# Mutating a nanobody against a dinitrogenase cofactor biosynthesis protein

The target was a bacterial dinitrogenase iron-molybdenum cofactor biosynthesis domain-containing protein.

Target sequence: MNPLIAVTSQNRKTVTSHAGLCRKFWLYPIENGMPGERRLVELAKDESFRATPGGLPAALTGITAFISQGMGQGMLMRLQRMGVQGWITAEADPDAAVQAFLRGEASAQPEEHGPEQDHDHEDEDED

Starting nanobody, numbered sequentially along the chain: QVQLQESGGGLVQAGGSLRLSCAASRSISSLGYINWYRQPPGMQRELVATILNGVVILYADSVKGRFTISRDRARNTVYLQMNSLKPEDTGVYYCNAYQYSPTRFSADEYWGQGTQVTVSS

Computed backbone of the complex, before any changes:
């Protein structure tokens, strides 16, 4: 059984900074310790994580890990309940994020959305 | 030189527990992709469990609910906790690790020498 890793990439070029609204993902099969040929999957307009509360969007069936530059503790717990490990990367490039994950690098801390006084829906590491 | 070293095997009665360890030498700076295999007597080596960067991604059906793979990042060690052992779990247990090298676009594969687990009825 080969692991399957999803990486959020709404613009298809960089890792997305906020996983919950993302509808485009690179899927990487892992073959003998190596990333295989990635493929892009896209959720239907109404199948985002926000549109499928408590579950995993169908296009991501079979993933074992889920990588983004940012996700909250609620998303991490949701993924864990589905048997999927969330992992937060500092890398902007999807290939680099997968490589760092394969090397065993530690996850960054979950996002904590600020109180009402902070900038809403802004991430400090957005590219 | 030994790159991976298994320990913790031994003789145990059915229903007992063992904890196997797979320790990496300092030349393997991080264990990102680790498998446990076992080779029962007279049989081929079979995959038991896989952990990828702290994420458990696979248990063989025969060990689900009884075995737990885990990682201690600080000690560069992976464990296999084996509970409710059965005579069918008897075999040599091997640690296997991949260390990905992005500059060479290759994964170096490492195997330990194995540790014997014997479960008596």
């Amino acid at each position: 059984m080969n692991p399957l890793i999803a990486v959020t990439s709404q613009n298809r070029k960089t890792v997305t900074s906020h996983a919950g609204l993302c509808r485009k993902f690179w899927l990487y099969p892992i073959e003998n310790g190596m990333p295989g040929e990635r493929r892009l999957v896209e959720l239907a307009k109404d199948e985002s994580f926000r549109a499928t509360p408590g579950g995993l969007p169908a296009a991501l069936t079979g993933i074992t890990a889920f990588i983004s530059q940012g996700m909250g503790q609620g998303m991490l717990m949701r993924l864990q309940r589905m048997g999927v490990q969330g992992w937060i990367t500092a890398e902007a490039d999807p290939d680099a994020a997968v490589q760092a994950f394969l090397r065993g690098e530690a996850s960054a801390q979950p996002e904590e959305h600020g109180p009402e006084q902070d900038h809403d829906h802004e991430d400090e590491d957005e590219d | 030189q030994v790159q991976l070293q298994e320990s913790g095997g031994g003789l145990v009665q059915a229903g007992g527990s063992l904890r196997l360890s797979c320790a990496a030498s300092r030349s393997i700076s991080s264990l990102g992709y680790i498998n446990w295999y076992r080779q029962p007597p007279g049989m081929q080596r079979e995959l038991v469990a896989t952990i990828l960067n702290g994420v458990v991604i696979l248990y063989a059906d025969s060990v689900k609910g009884r075995f737990t793979i885990s990682r201690d990042r600080a000690r560069n060690t992976v464990y296999l906790q084996m509970n409710s052992l059965k005579p069918e779990d008897t075999g040599v247990y091997y640690c296997n690790a991949y260390q990905y090298s992005p500059t060479r676009f290759s994964a170096d594969e490492y195997w330990g020498q194995g540790t014997q687990v014997t479960v008596s009825s």

All structures were computer models, and all effects on binding were predicted from their interfaces rather than measured.

1. I57L altered a CDR2 isoleucine that rested against the target's loop residues P3 and T64. The variant scored below the starting design, which remained the incumbent. It could not be placed reliably on the target. Leucine is just as large and hydrophobic but branches farther from the backbone, so shape may have mattered here.

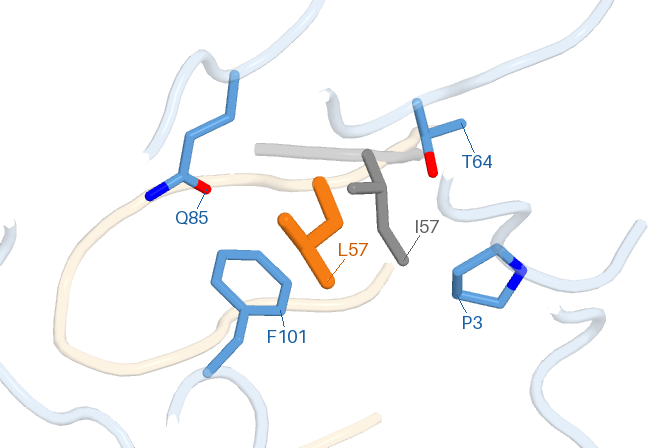
I57L near target P3, T64, Q85 and F101, with the old side chain gray, the new one orange and target residues blue. Each close-up shows one of several predicted models, with close polar atoms joined by dashes; the text goes by what most predictions agree on, which may be fewer bonds.

2. L58A was paired with Y98H. In CDR2, L58 grazed target M1, while Y98 in CDR3 lay against the target loop at N32 and G33. The calculation disfavored the pair and gave no dependable binding mode. Both mutations removed nonpolar surface, and either could have been responsible.

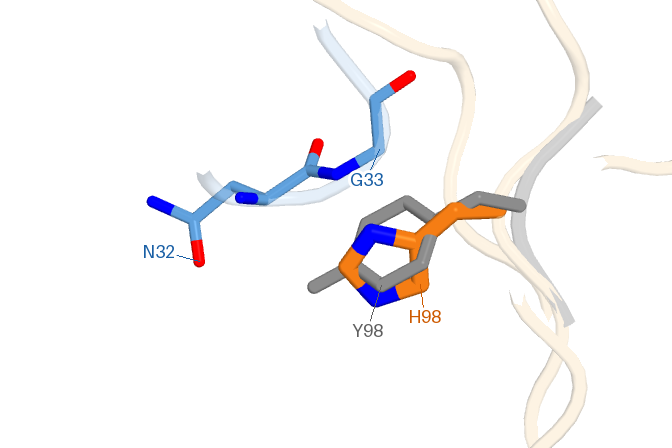
Y98H beside target N32 and G33, with the variant superposed on the earlier pose.

3. G32F and Y33S changed neighboring CDR1 residues. The glycine had skimmed target L102, R103 and G104, and the tyrosine had contacted target P3, I30 and G33. This variant came out behind in the prediction, with its placement uncertain. Crowding by the phenylalanine and loss of the tyrosine ring were both plausible causes.

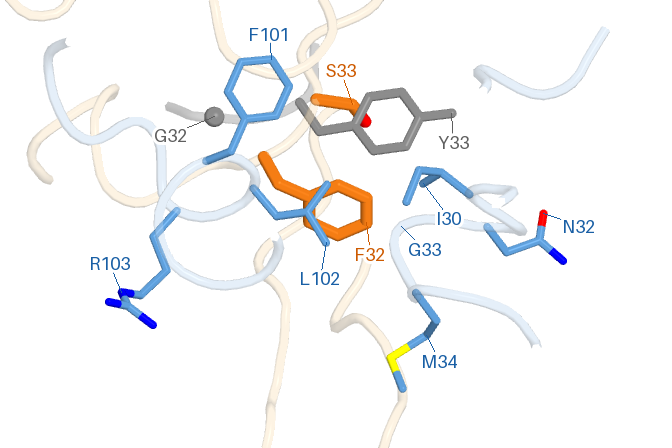
G32F and Y33S superposed on the earlier pose, near target I30, G33, F101 and L102.

4. Y33M replaced the same tyrosine, next to target P3, I30 and G33, with a flexible hydrophobic chain. The mutation was predicted to be beneficial, and the variant became the incumbent. Methionine retained only the P3 contact, but binder Y98 gained a hydrogen bond to target N32. Binder R73 let go of target G104 and A106, and binder Y100 of target P35. The slimmer side chain may have let the nanobody settle more comfortably, despite the lost contacts.

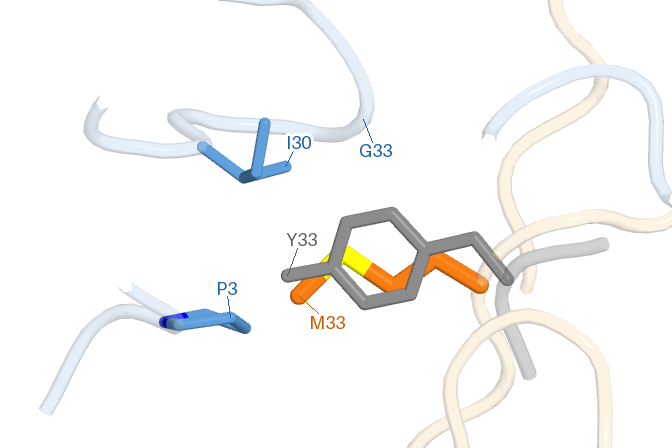
Y33M with target P3, I30 and G33.

5. M33I was combined with F105L. The methionine touched target P3, and F105 in CDR3 brushed target M34 and Q99. Together they were expected to reduce affinity. The isoleucine met target G33 and L102, and the leucine met target M34, P35 and Q99. However, binder Y98 lost its hydrogen bond to target N32, and binder A107 left target G33 and M34. Those losses may have outweighed the gains, though neither mutation was isolated.

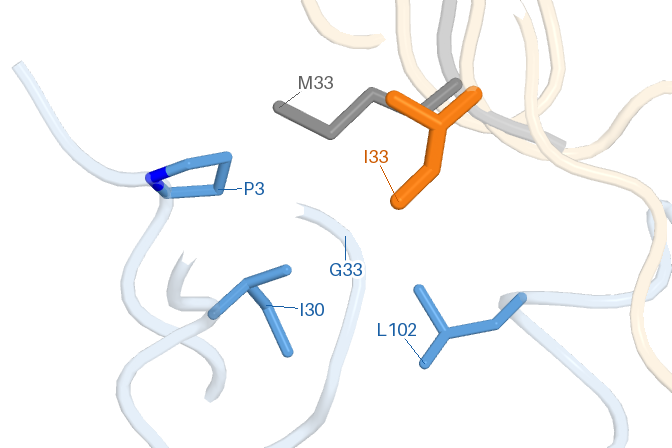
M33I with target P3, I30, G33 and L102.

6. L52F enlarged a CDR2 leucine seated against target P3 and F101. The variant probably scored below the incumbent, which was retained. The ring contacted target F101 and L102, and binder Y98 and Y100 gained hydrogen bonds to the backbone of target N32 and G33. Binder Y98 gave up its earlier bond to N32, and binder N53 its bond to target E105. The extra bulk seemed to rearrange the interface without a clear return.

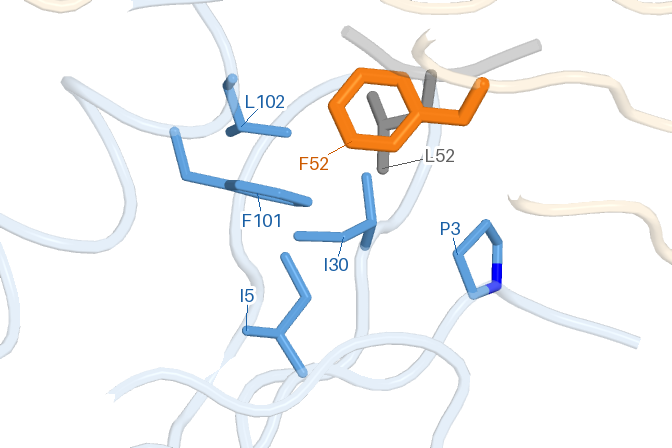
L52F among target P3, I5, I30, F101 and L102.

7. L58Y changed a leucine that, in the incumbent, nestled against target M1, P3 and T64. The calculation strongly disfavored it and found no trustworthy arrangement of the complex. A rigid ring ending in a hydroxyl may have been a poor match for this largely nonpolar patch at the target's N-terminus.

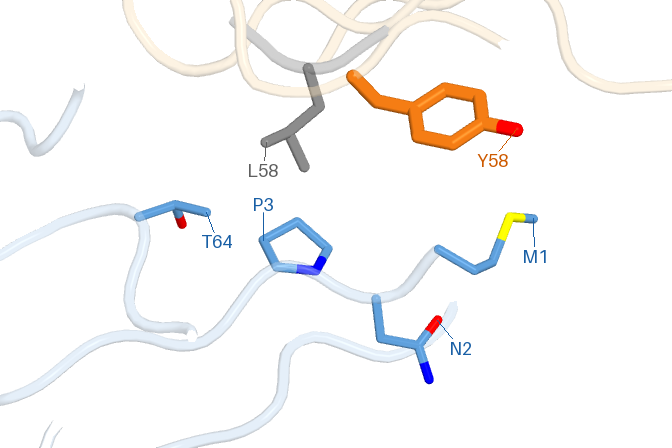
L58Y with target M1, N2, P3 and T64.

8. A107T added a branched, polar side chain in CDR3, where alanine sat against target G33 and M34. It was predicted to be deleterious. Threonine kept both contacts and hydrogen-bonded to the backbone of target N32, but the bond from binder Y98 to N32 disappeared. The new polar interaction apparently came at the expense of an existing one.

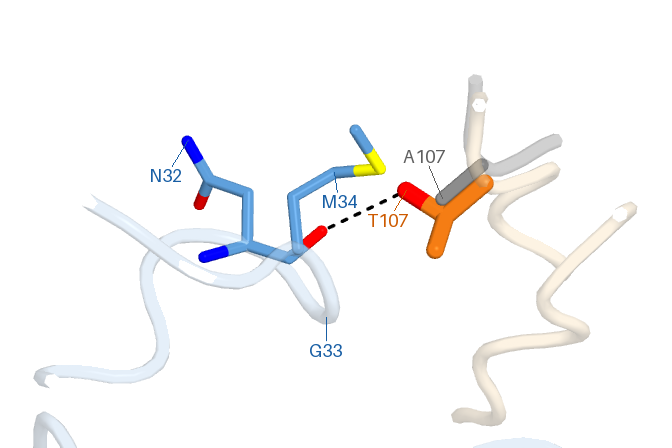
A107T with target N32, G33 and M34.

9. V55G removed a CDR2 side chain that leaned on target Q85 and F101. The variant came out far ahead in the prediction and took over as incumbent, carrying Y33M with it. Glycine hardly reached Q85. Binder N53 left target F101 and hydrogen-bonded to the backbone of target R103, binder Y98 gained a bond to the backbone of target N32, and binder M33 shifted from target P3 to I30. Glycine permits backbone angles that valine resists, so a relaxed CDR2 turn may have allowed better seating overall.

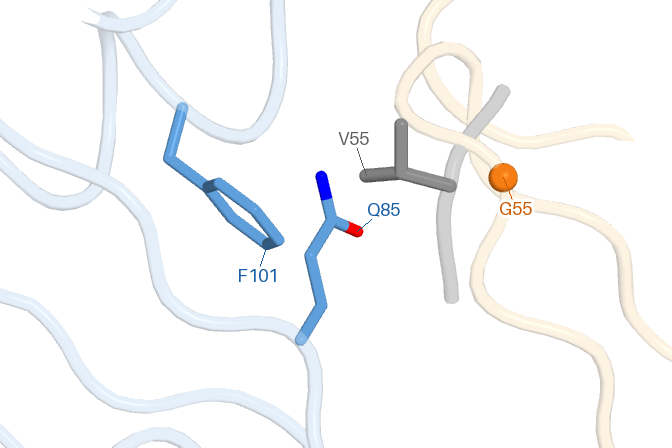
V55G with target Q85 and F101.

10. N53Y replaced the CDR2 asparagine that bonded to the backbone of target R103 and touched target G104. It was expected to reduce affinity sharply. The nanobody adopted a different pose, with tyrosine contacting target Q85, F101 and G104 and hydrogen-bonding to the backbone of the latter two. The ring probably did not fit the previous arrangement, and its local gains did not make up for the move.

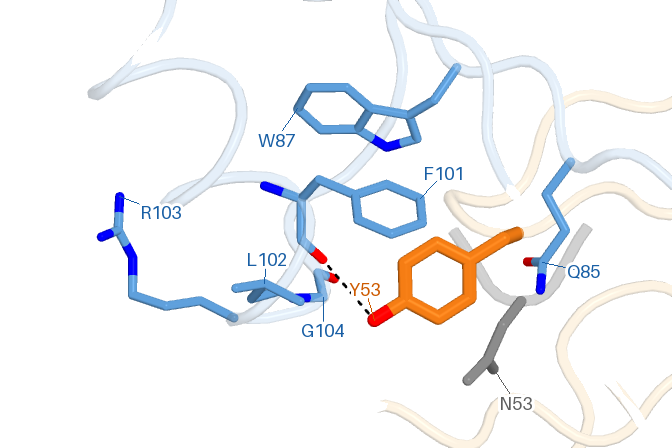
N53Y near target Q85, F101, R103 and G104, with the old binder superposed on the new pose.

11. Y100Q and A107N both lay in CDR3. The tyrosine hydrogen-bonded to the backbone of target G33 and contacted that residue along with target Q99, L102 and R103, whereas the alanine only skirted target M34. The variant scored far below the incumbent, and no convincing complex emerged. Losing a ring that bridged a target loop and helix was the likelier cause, although the asparagine could have contributed.

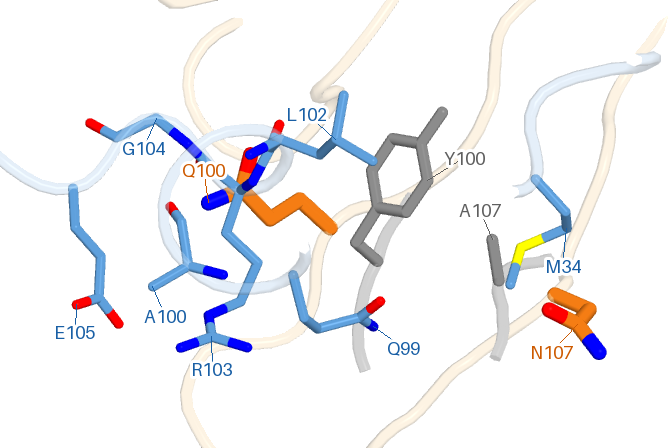
Y100Q and A107N superposed on the earlier pose, near target M34, Q99, L102 and R103.

12. L58K put a positive charge in place of the leucine touching target M1, P3 and T64. It came out behind in the prediction. Lysine still reached M1 and T64, but lost P3 and found no salt bridge. As with the earlier replacements here, the patch seemed better served by leucine's compact, branched hydrocarbon.

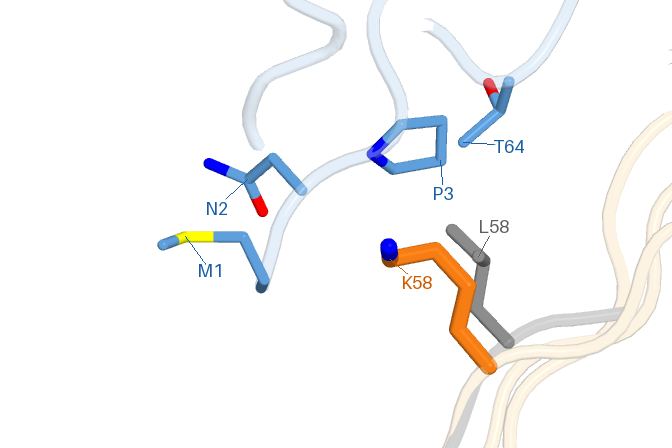
L58K with target M1, N2, P3 and T64.

13. V56Y enlarged a CDR2 valine that abutted Q85 on a target strand. The mutation was disfavored by the calculation. Tyrosine spread across target T64, G83 and Q85 and hydrogen-bonded to the G83 backbone. These added contacts did not explain the result.

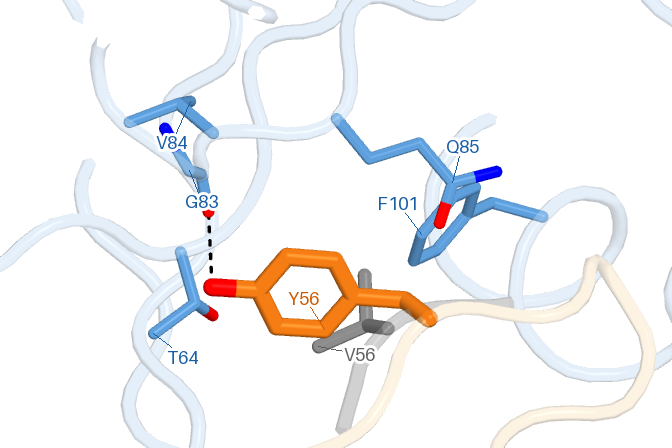
V56Y with target T64, G83, V84, Q85 and F101.

14. G54V was introduced together with F105L. The CDR2 glycine hydrogen-bonded through its backbone to target Q85, and the CDR3 phenylalanine now lay against target P35, D95 and Q99. The pair was expected to enhance affinity, and both mutations joined the incumbent. Valine covered target F101 and G104, leucine kept D95 and Q99, and binder L52 gained target L102. Binder M33 lost target I30, and binder N53 its bond to target R103. Better hydrophobic coverage of the helix end was a plausible reason. F105L had also appeared in the disfavored variant 5, with another partner and background, so its own contribution remained unknown.

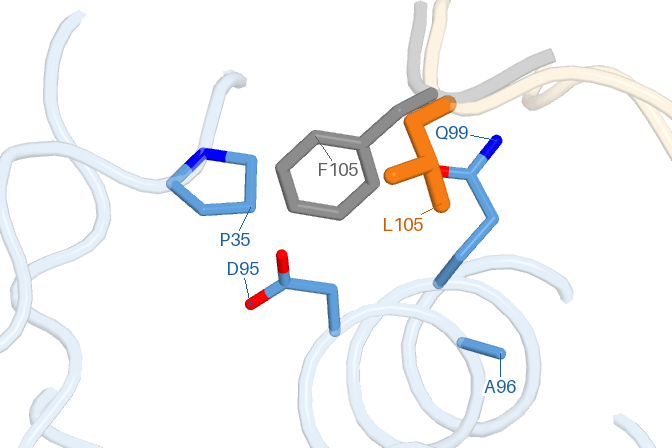
F105L with target P35, D95, A96 and Q99.

15. P102A removed the ring of a CDR3 proline that touched target R103. The change was predicted to be neutral, and the incumbent kept its proline. Alanine made the same contact, suggesting that a small nonpolar group sufficed and that the ring's rigidity added little.

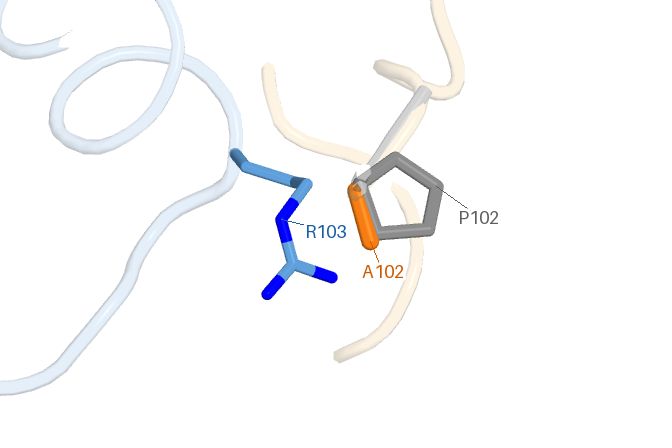
P102A with target R103.

16. A107P constrained the CDR3 backbone where alanine made only glancing contact with target M34. The variant scored below the incumbent. Proline engaged M34 more fully, but binder Y100 lost its contact with target Q99, binder S101 its backbone hydrogen bond to Q99, and binder L52 its contact with target L102. Proline may have distorted the loop. Like the other larger residues tried here, it seemed hard to accommodate.

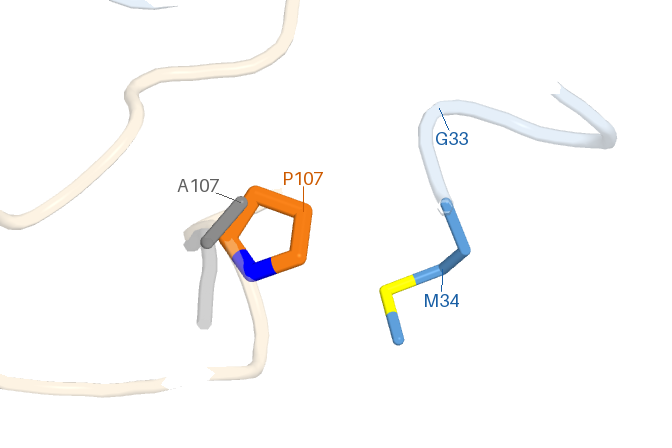
A107P with target G33 and M34.

17. G32A was paired with S101H. The CDR1 glycine lightly touched target L102, and the CDR3 serine's backbone hydrogen-bonded to target Q99 and R103. The combination was predicted to be strongly deleterious. Alanine met L102, and binder M33 and L52 picked up target P3, but histidine held no persistent contact. Binder Y98 and Y100 also lost their bonds to the backbone of target N32 and G33, and L52 left L102. A disrupted CDR3 hydrogen-bond network probably explained the drop, though either mutation could have triggered it.

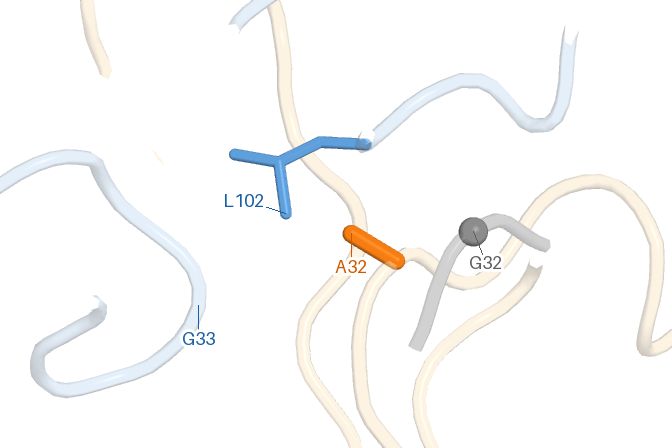
G32A with target G33 and L102.

The best design overall was variant 14, carrying Y33M, G54V, V55G and F105L. It scored far above the start, and its interface was modelled with confidence.

Final sequence: QVQLQESGGGLVQAGGSLRLSCAASRSISSLGMINWYRQPPGMQRELVATILNVGVILYADSVKGRFTISRDRARNTVYLQMNSLKPEDTGVYYCNAYQYSPTRLSADEYWGQGTQVTVSS

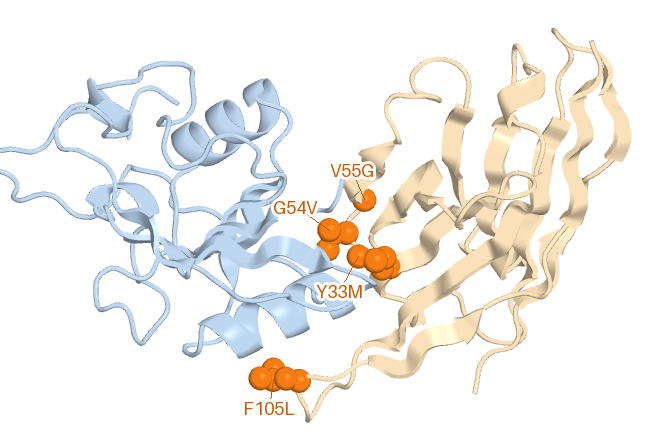
The final complex, with the target pale blue, the binder pale orange and side chains that differ from the start as orange spheres.

For this target, the predictions favored a CDR3 spanning the N32–G33 loop and the helix bearing Q99, L102 and R103. Binder Y98 and Y100 supplied both aromatic surface and hydrogen bonds to that loop's backbone. The backbones of binder S101, R104 and S106 bonded to target Q99, with binder L105 alongside. Small side chains suited binder positions 102 and 107, and probably 101.

In CDR2, the calculation preferred moderate hydrophobic residues: binder L52 and V54 against target F101, V56 against target Q85, and L58 against target M1, P3 and T64. It also favored asparagine over tyrosine at binder position 53, isoleucine over leucine at 57 and, most strongly among the retained mutations, glycine over valine at 55. In CDR1, methionine was preferred at 33, and neither double mutant replacing G32 was favored.

The predictions argued against new aromatic rings in CDR2, lysine at binder position 58, and extra bulk at 107. New local contacts were a poor guide to predicted affinity, especially when they came at the cost of CDR3's existing hydrogen bonds.